# Designing a minibinder for a DUF3826 domain-containing protein

The target is a DUF3826 domain-containing protein from Bacteroides acidifaciens.

Target sequence: MKGLRRVLTEEQIEQILDKYTVGKVAFTLKGYQAIVPNMTEEETAFVLEQLKLAREQAIDYKNMKQISAVFEIYKTKCEQYFNEHGRNWRQMFKDYVNKRNAEKKAQGKKK

Starting binder: SLVEEIIEIIDREMKKFNKEFDKEFEEELDKGEDSEENYRILERLFFLKKTGPLFLPEIILRNILRN

Predicted structure:
């Protein structure tokens, strides 16, 4: 039995991965920045490290349940970090949710 | 080209992911419950939405190449 064939060169694979990598760290960080007021460089570096570790552990899983479980571990580590370094993560997230609800009502969107 | 075709597949799968997440998030948000359980669910959905684009494209690509 023949093994799986690669249909792309290594250069083509790298081109595809670069497309999805370059802008996505910034996108993820913007999510945290929407929750954490005046997010510092030190806080940013910690979150980035957790995201890299989560990706490295999740890469071999094929279903969203297993992938989500890995990212939940690192999500929790980030939340604990913020709580240990002068923030209140739960309150910051509640504030974000309340802002989203207020924005939806102001725009006249359905419930 | 083959690269463009694969990018189109990845983009389509990402659109499906985002639509399912947005639907679940908006449904949970519309409940308007001020409970810890509701916030934990919203938090998980928010996190998956914001981190998925960082890793899901590579996972999808690997599945395509393994066929």
């Amino acid at each position: 039995m023949k093994g799986l064939r690669r249909v792309l060169t290594e250069e083509q694979i790298e081109q595809i991965l670069d497309k999805y990598t370059v802008g996505k760290v910034a996108f993820t960080l913007k999510g945290y920045q929407a929750i954490v007021p005046n997010m510092t460089e030190e806080e940013t570096a910690f979150v980035l490290e957790q995201l890299k570790l989560a990706r490295e552990q999740a890469i071999d899983y094929k279903n969203m349940k297993q992938i989500s479980a890995v990212f939940e571990i690192y999500k929790t580590k980030c939340e604990q970090y913020f709580n240990e370094h002068g923030r209140n993560w739960r309150q910051m997230f509640k504030d974000y949710v309340n802002k989203r609800n207020a924005e939806k009502k102001a725009q006249g969107k359905k419930k | 080209s083959l690269v463009e075709e694969i990018i189109e597949i990845i983009d389509r799968e990402m659109k499906k992911f985002n639509k399912e997440f947005d639907k679940e998030f908006e449904e949970e948000l519309d409940k308007g419950e001020d409970s810890e359980e509701n916030y934990r669910i919203l938090e998980r959905l928010f996190f998956l939405k914001k981190t998925g684009p960082l890793f899901l494209p590579e996972i999808i690509l690997r599945n395509i190449l393994r066929n």

Every structure and outcome here is a computed view of the interface, and none comes from a laboratory measurement.

## The first helix and the far half of the second

Is the I7L candidate predicted to bind the target worse than the starting binder, our initial template?

Prediction: No, about equally. In the binder's first helix, I7 rests against target K19 and makes a backbone hydrogen bond to Y20. Leucine keeps both and adds packing on target I16 and Y20. Either greasy side chain seems adequate, and the template stays.

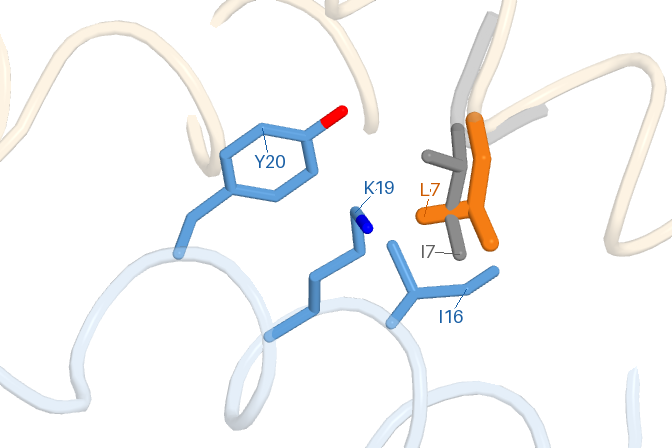
I7L beside target I16, K19 and Y20, with the old side chain in gray, the new one in orange and target residues in blue. Dashes in these pictures mark polar contacts in a single prediction; the discussion ignores those that don't recur across predictions.

Could you say whether F55Y/E58H, in the second helix, is a favourable change for binding?

Prediction: Neutral, neither favourable nor harmful. Binder Y55 keeps the phenylalanine's contacts with target I67 and F71 but trades R55 for M64. Binder H58 still touches target L17 and gains I59, while giving up the glutamate's salt bridge to target R55. Gains and losses may cancel, and neither mutation is kept.

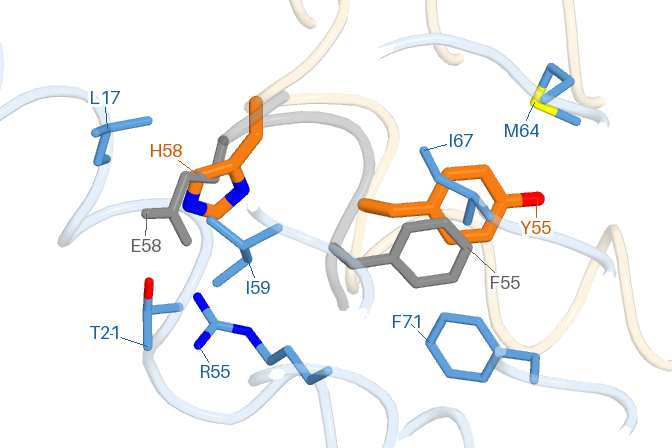
F55Y/E58H among target L17, R55, I59, M64, I67 and F71.

Is binding worse or better with K50M?

Prediction: Better. Binder K50, midway along the second helix, lies against target F27 and G31. Methionine packs on T28, G31 and Y32 instead, preserving the backbone hydrogen bond to T28. A flexible, uncharged chain probably suits this patch better than a lysine with no salt-bridge partner on the target. K50M enters the template.

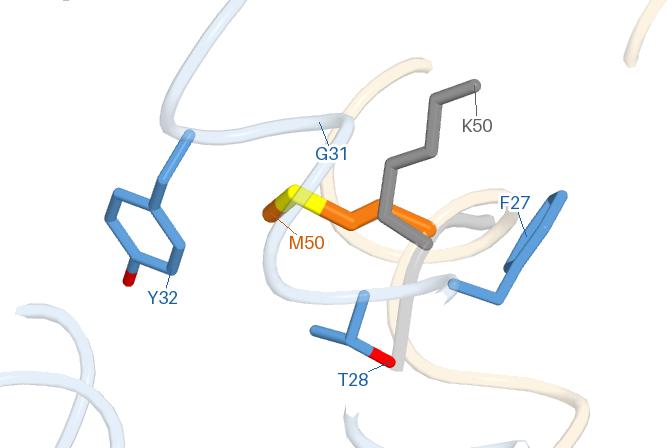
K50M with target F27, T28, G31 and Y32.

## Side chains from both helices

Will the M14F/L54I candidate bind the target worse?

Prediction: Yes, worse. Binder M14 has no stable contact with the target, and phenylalanine there only grazes Y20 and K24. Binder L54 nestles among target K24, V25, T28, L51, R55 and F71, whereas isoleucine merely brushes K24 and T28. That lost packing could explain the decline, but this pair cannot tell us which mutation causes it. Both are dropped.

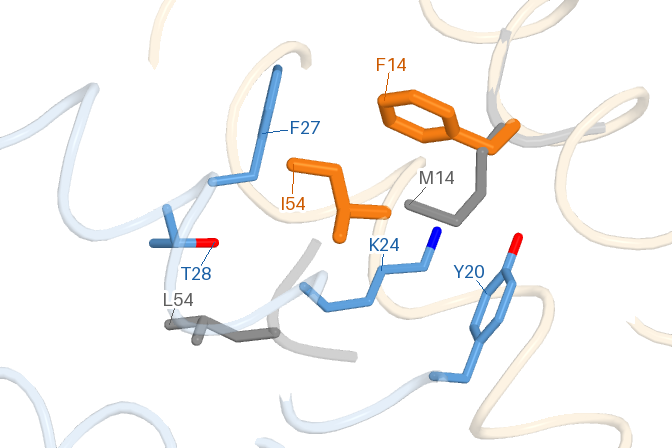
M14F/L54I near target Y20, K24, F27 and T28, with the old binder superimposed on the new pose.

Would you call I6L/Y39Q a favourable change?

Prediction: No, unfavourable. In the first helix, binder L6 touches target L8 and I16 just as isoleucine does. Early in the second, replacing Y39 with glutamine keeps target K94 but loses V97. Nearby, binder E36 loses its salt bridge to target K94, and binder E43 its hydrogen bond to target W89. Removing the ring may loosen this region, although the mutations are not tested separately. The template stands.

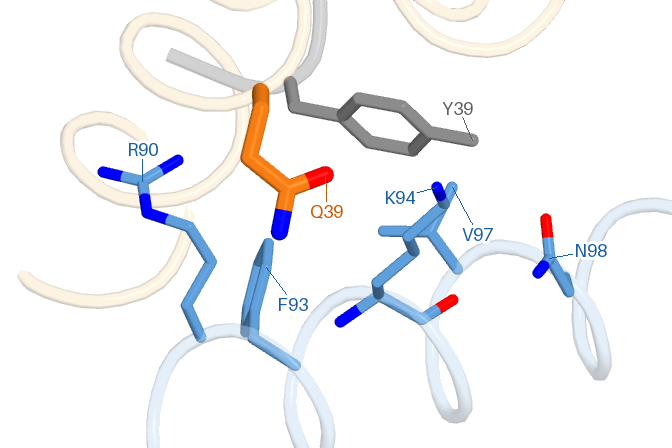
Y39Q facing target R90, F93, K94, V97 and N98.

## The middle and ends of the second helix

Does L54E make binding worse or better?

Prediction: Worse. Of the cluster of target residues around binder L54, glutamate reaches only V25. It forms no salt bridge with target K24 or R55, despite their positive charges. The site seems to need nonpolar packing, which the long stems of lysine and arginine can also offer. Leucine remains.

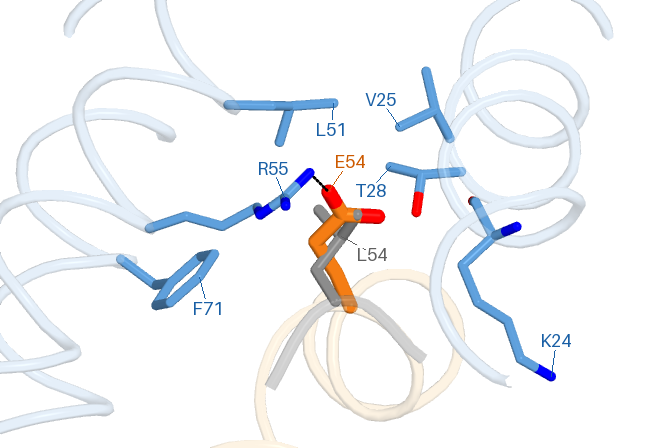
L54E with target K24, V25, T28, L51, R55 and F71.

Is the L42W candidate expected to bind worse?

Prediction: Yes, far worse. Binder L42 sits against target F93 and V97. With tryptophan, no reliable bound arrangement emerges, so there are no new contacts to interpret. The large double ring may simply not fit, and the mutation is discarded.

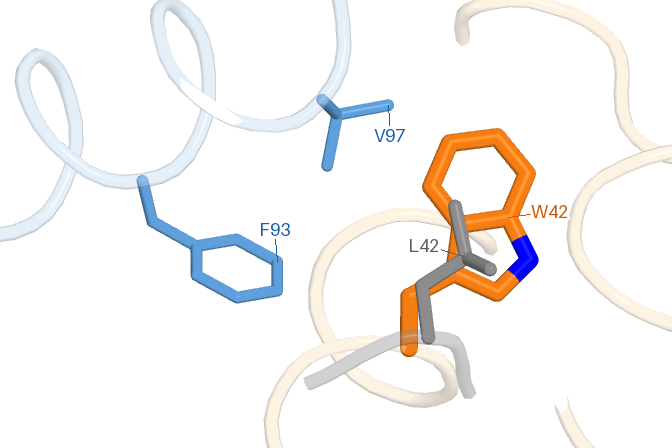
L42W near target F93 and V97.

Could you say whether T51Y is favourable for binding?

Prediction: Yes, favourable. The short binder T51 touches only target F71. Tyrosine extends to target T28, Y32, L51 and K75 as well, and hydrogen-bonds to Y32. Its ring appears to fill space that threonine leaves empty while finding a partner for its polar tip. Although the first helix loses some packing, T51Y joins K50M in the template.

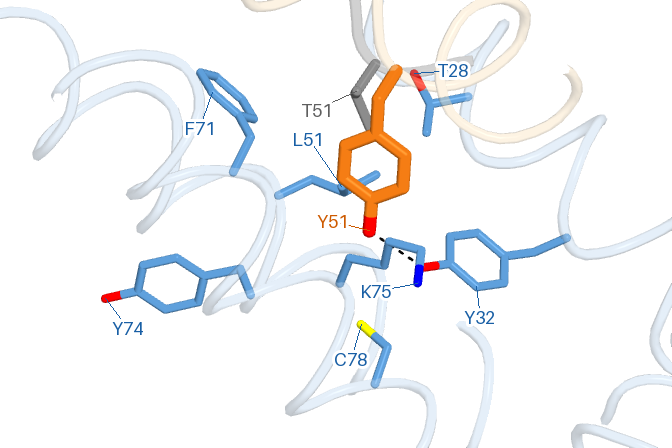
T51Y among target T28, Y32, L51, F71, Y74, K75 and C78.

Is binding worse or better with E58H alone?

Prediction: Better. In this template, binder E58 touches target L17 and I67 and has no salt bridge to R55. Histidine keeps those contacts and adds target A58, I59 and M64, nonpolar neighbours that plausibly prefer a mostly neutral ring to a carboxylate. The earlier neutral pairing with F55Y did sacrifice a salt bridge, which may explain the difference. E58H is carried forward.

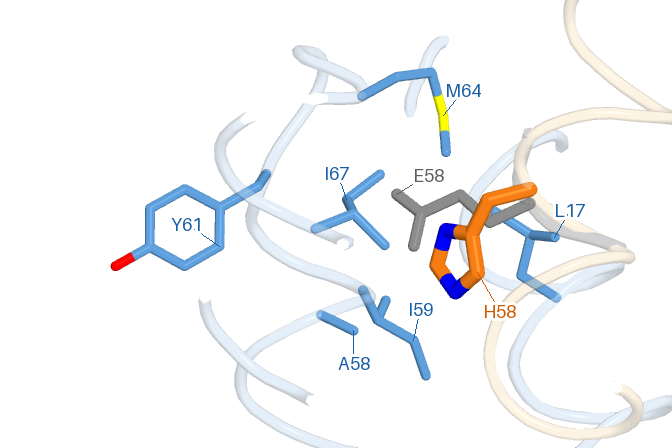
E58H with target L17, A58, I59, Y61, M64 and I67.

Is a candidate with only L54I added going to bind worse?

Prediction: No, about equally. Isoleucine retains the leucine's packing on target K24, V25 and F71, though it loses T28 and R55. This casts suspicion on M14F, or on the combination, in the earlier M14F/L54I candidate, but the template has changed since then, so the comparison is imperfect. L54 stays.

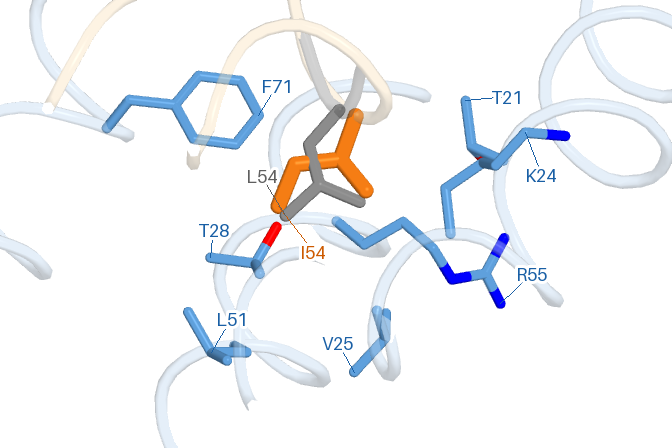
L54I beside target T21, K24, V25, T28, L51, R55 and F71.

Is I64T, near the binder's C-terminus, a favourable change?

Prediction: Neutral, neither helpful nor harmful. Binder I64 leans on target L4, and the smaller, more polar threonine makes no lasting contact with the target. This peripheral packing apparently contributes little. The template is unchanged.

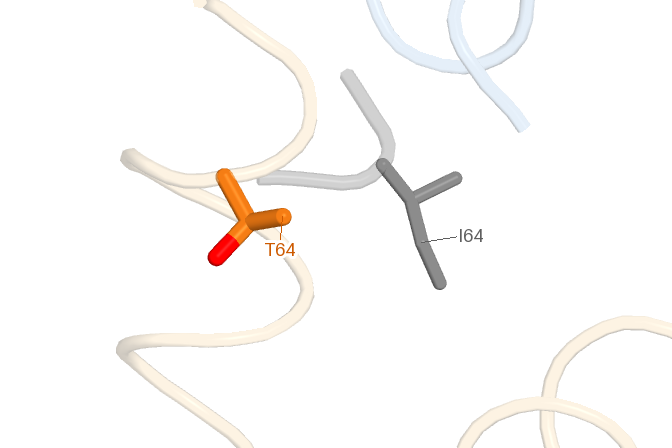
I64T, with the old binder superimposed on the new pose and no target residue near enough to be drawn.

## The second helix from position 42 to 59

Does binding get worse or better with L42F?

Prediction: Far worse. Phenylalanine touches the same target F93 and V97 as leucine, so its own contacts do not explain the drop. Elsewhere, binder E26 loses its salt bridge to target R100, and binder E43 its hydrogen bond to target W89. Together with L42W, this suggests that an aromatic ring crowds the site and disturbs its surroundings. L42 is retained.

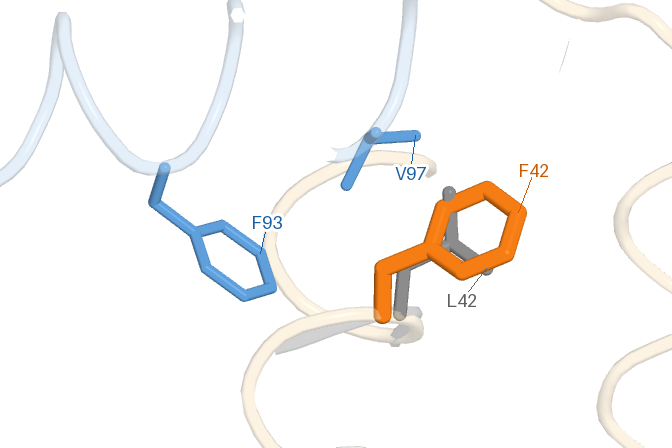
L42F against target F93 and V97.

Will the F47R/I59Y candidate bind the target worse?

Prediction: No, better. Binder F47 packs on target E72 and K75, while arginine keeps only K75, placing like charges close together. At binder position 59, tyrosine touches target M64 just as isoleucine does. These contacts offer no clear reason for the gain, and neither mutation can take the credit alone. Both enter the template.

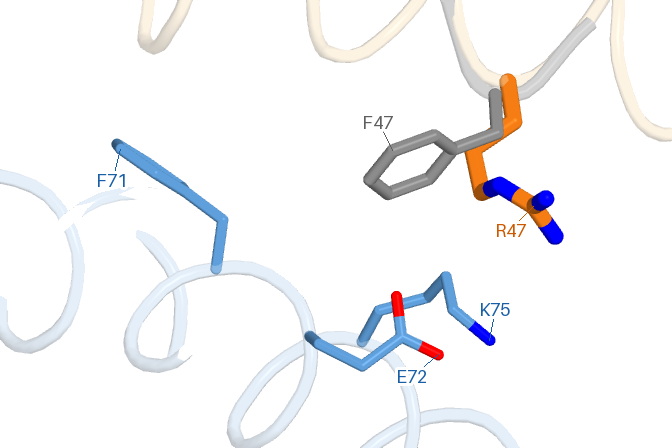
F47R near target F71, E72 and K75.

Could you say whether M50L is a favourable change?

Prediction: No, unfavourable. Leucine keeps the methionine's packing on target T28, G31 and Y32, along with the backbone hydrogen bond. However, binder F46 loses contact with target G31, and binder L29 with target K104. The branched side chain may fit less snugly than the slender methionine, so being hydrophobic seems insufficient here. M50 stays.

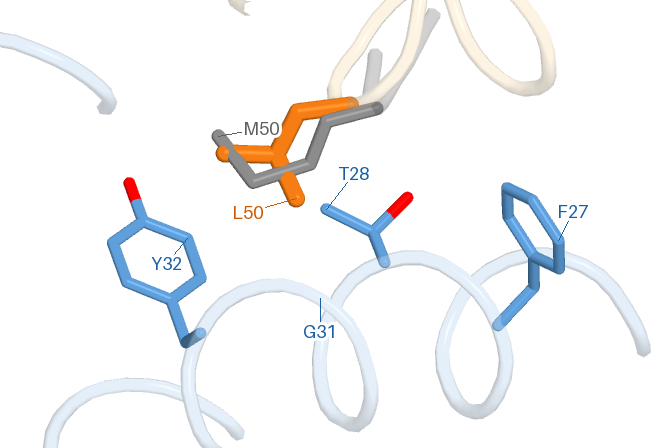
M50L with target F27, T28, G31 and Y32.

Is binding worse or better with F55Y by itself?

Prediction: Neither; about unchanged. Both rings pack on target M64, I67, S68 and F71, and tyrosine adds a hydrogen bond to S68. Meanwhile, binder I6 and L65 lose some packing near the target's N-terminus. A new hydrogen bond may bring little when the hydroxyl must give up water to form it. The template keeps F55.

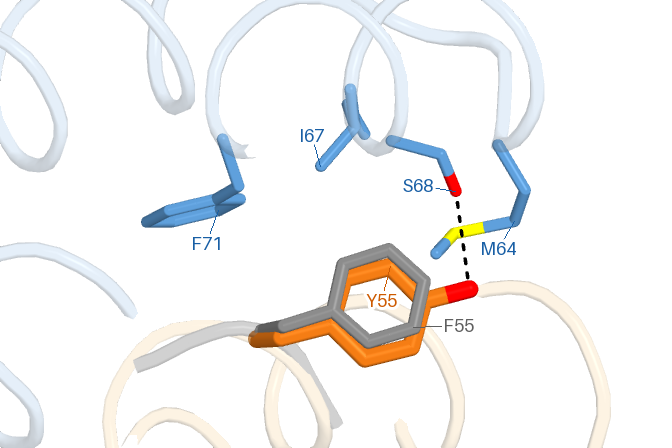
F55Y among target M64, I67, S68 and F71.

Is the F55L candidate going to bind worse?

Prediction: No, about equally. Leucine holds on to target I67 and F71 but loses the phenylalanine's contacts with M64 and S68. Elsewhere, binder R47 gains a salt bridge with target E79. Covering I67 and F71 may be enough, since all three side chains tried here do so. The mutation is not adopted.

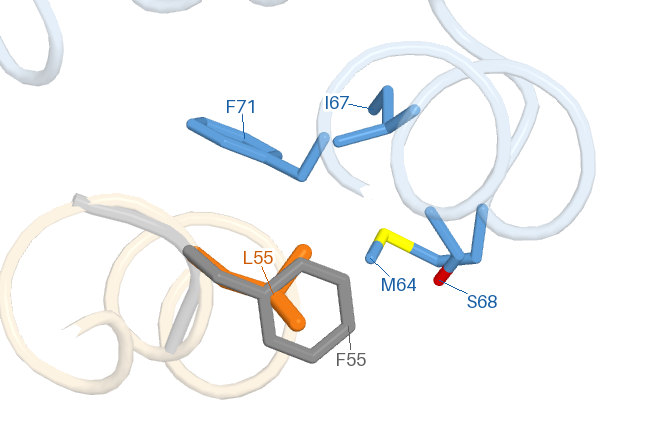
F55L with target M64, I67, S68 and F71.

## The assembled interface

The best design carries F47R/K50M/T51Y/E58H/I59Y. It is predicted to bind far better than the starting binder, and its interface is modelled with confidence.

Final binder: SLVEEIIEIIDREMKKFNKEFDKEFEEELDKGEDSEENYRILERLFRLKMYGPLFLPHYILRNILRN

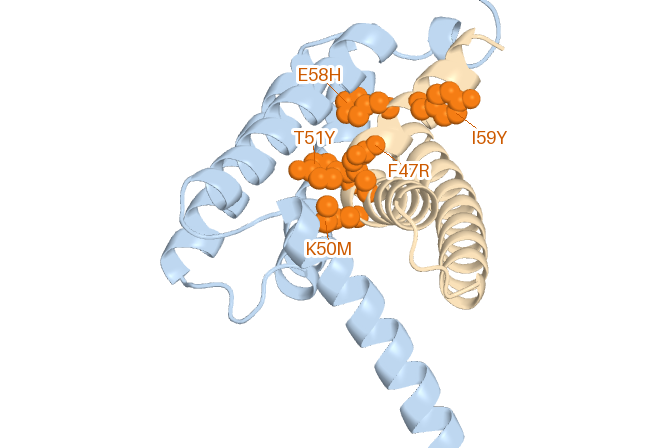
The whole final complex, with the target in pale blue, the binder in pale orange and the side chains that differ from the start as orange spheres.

The predictions favour well-fitted, largely nonpolar packing along the binder's second helix. They prefer methionine at position 50, against target T28, G31 and Y32, and tyrosine at 51, reaching target F71 and hydrogen-bonding to Y32. Histidine suits position 58, among target L17, A58, I59, M64 and I67. Binder position 42 needs the compact leucine beside target F93 and V97, while 54 accepts leucine or isoleucine against target K24, V25 and F71. Binder R47 and Y59 are supported only as a pair.

Around this core, the modelled binder touches target Y20 with its first helix and forms salt bridges from E26, D30 and E36 to target R100, K104 and K94, though these are not tested directly. There is latitude at binder position 7 for isoleucine or leucine, at 55 for phenylalanine, tyrosine or leucine, and at 64 for isoleucine or threonine.

Above all, the predictions argue against large aromatic rings at binder position 42. They also disfavour glutamate at 54, lysine or leucine in place of M50, and the combinations M14F/L54I and I6L/Y39Q.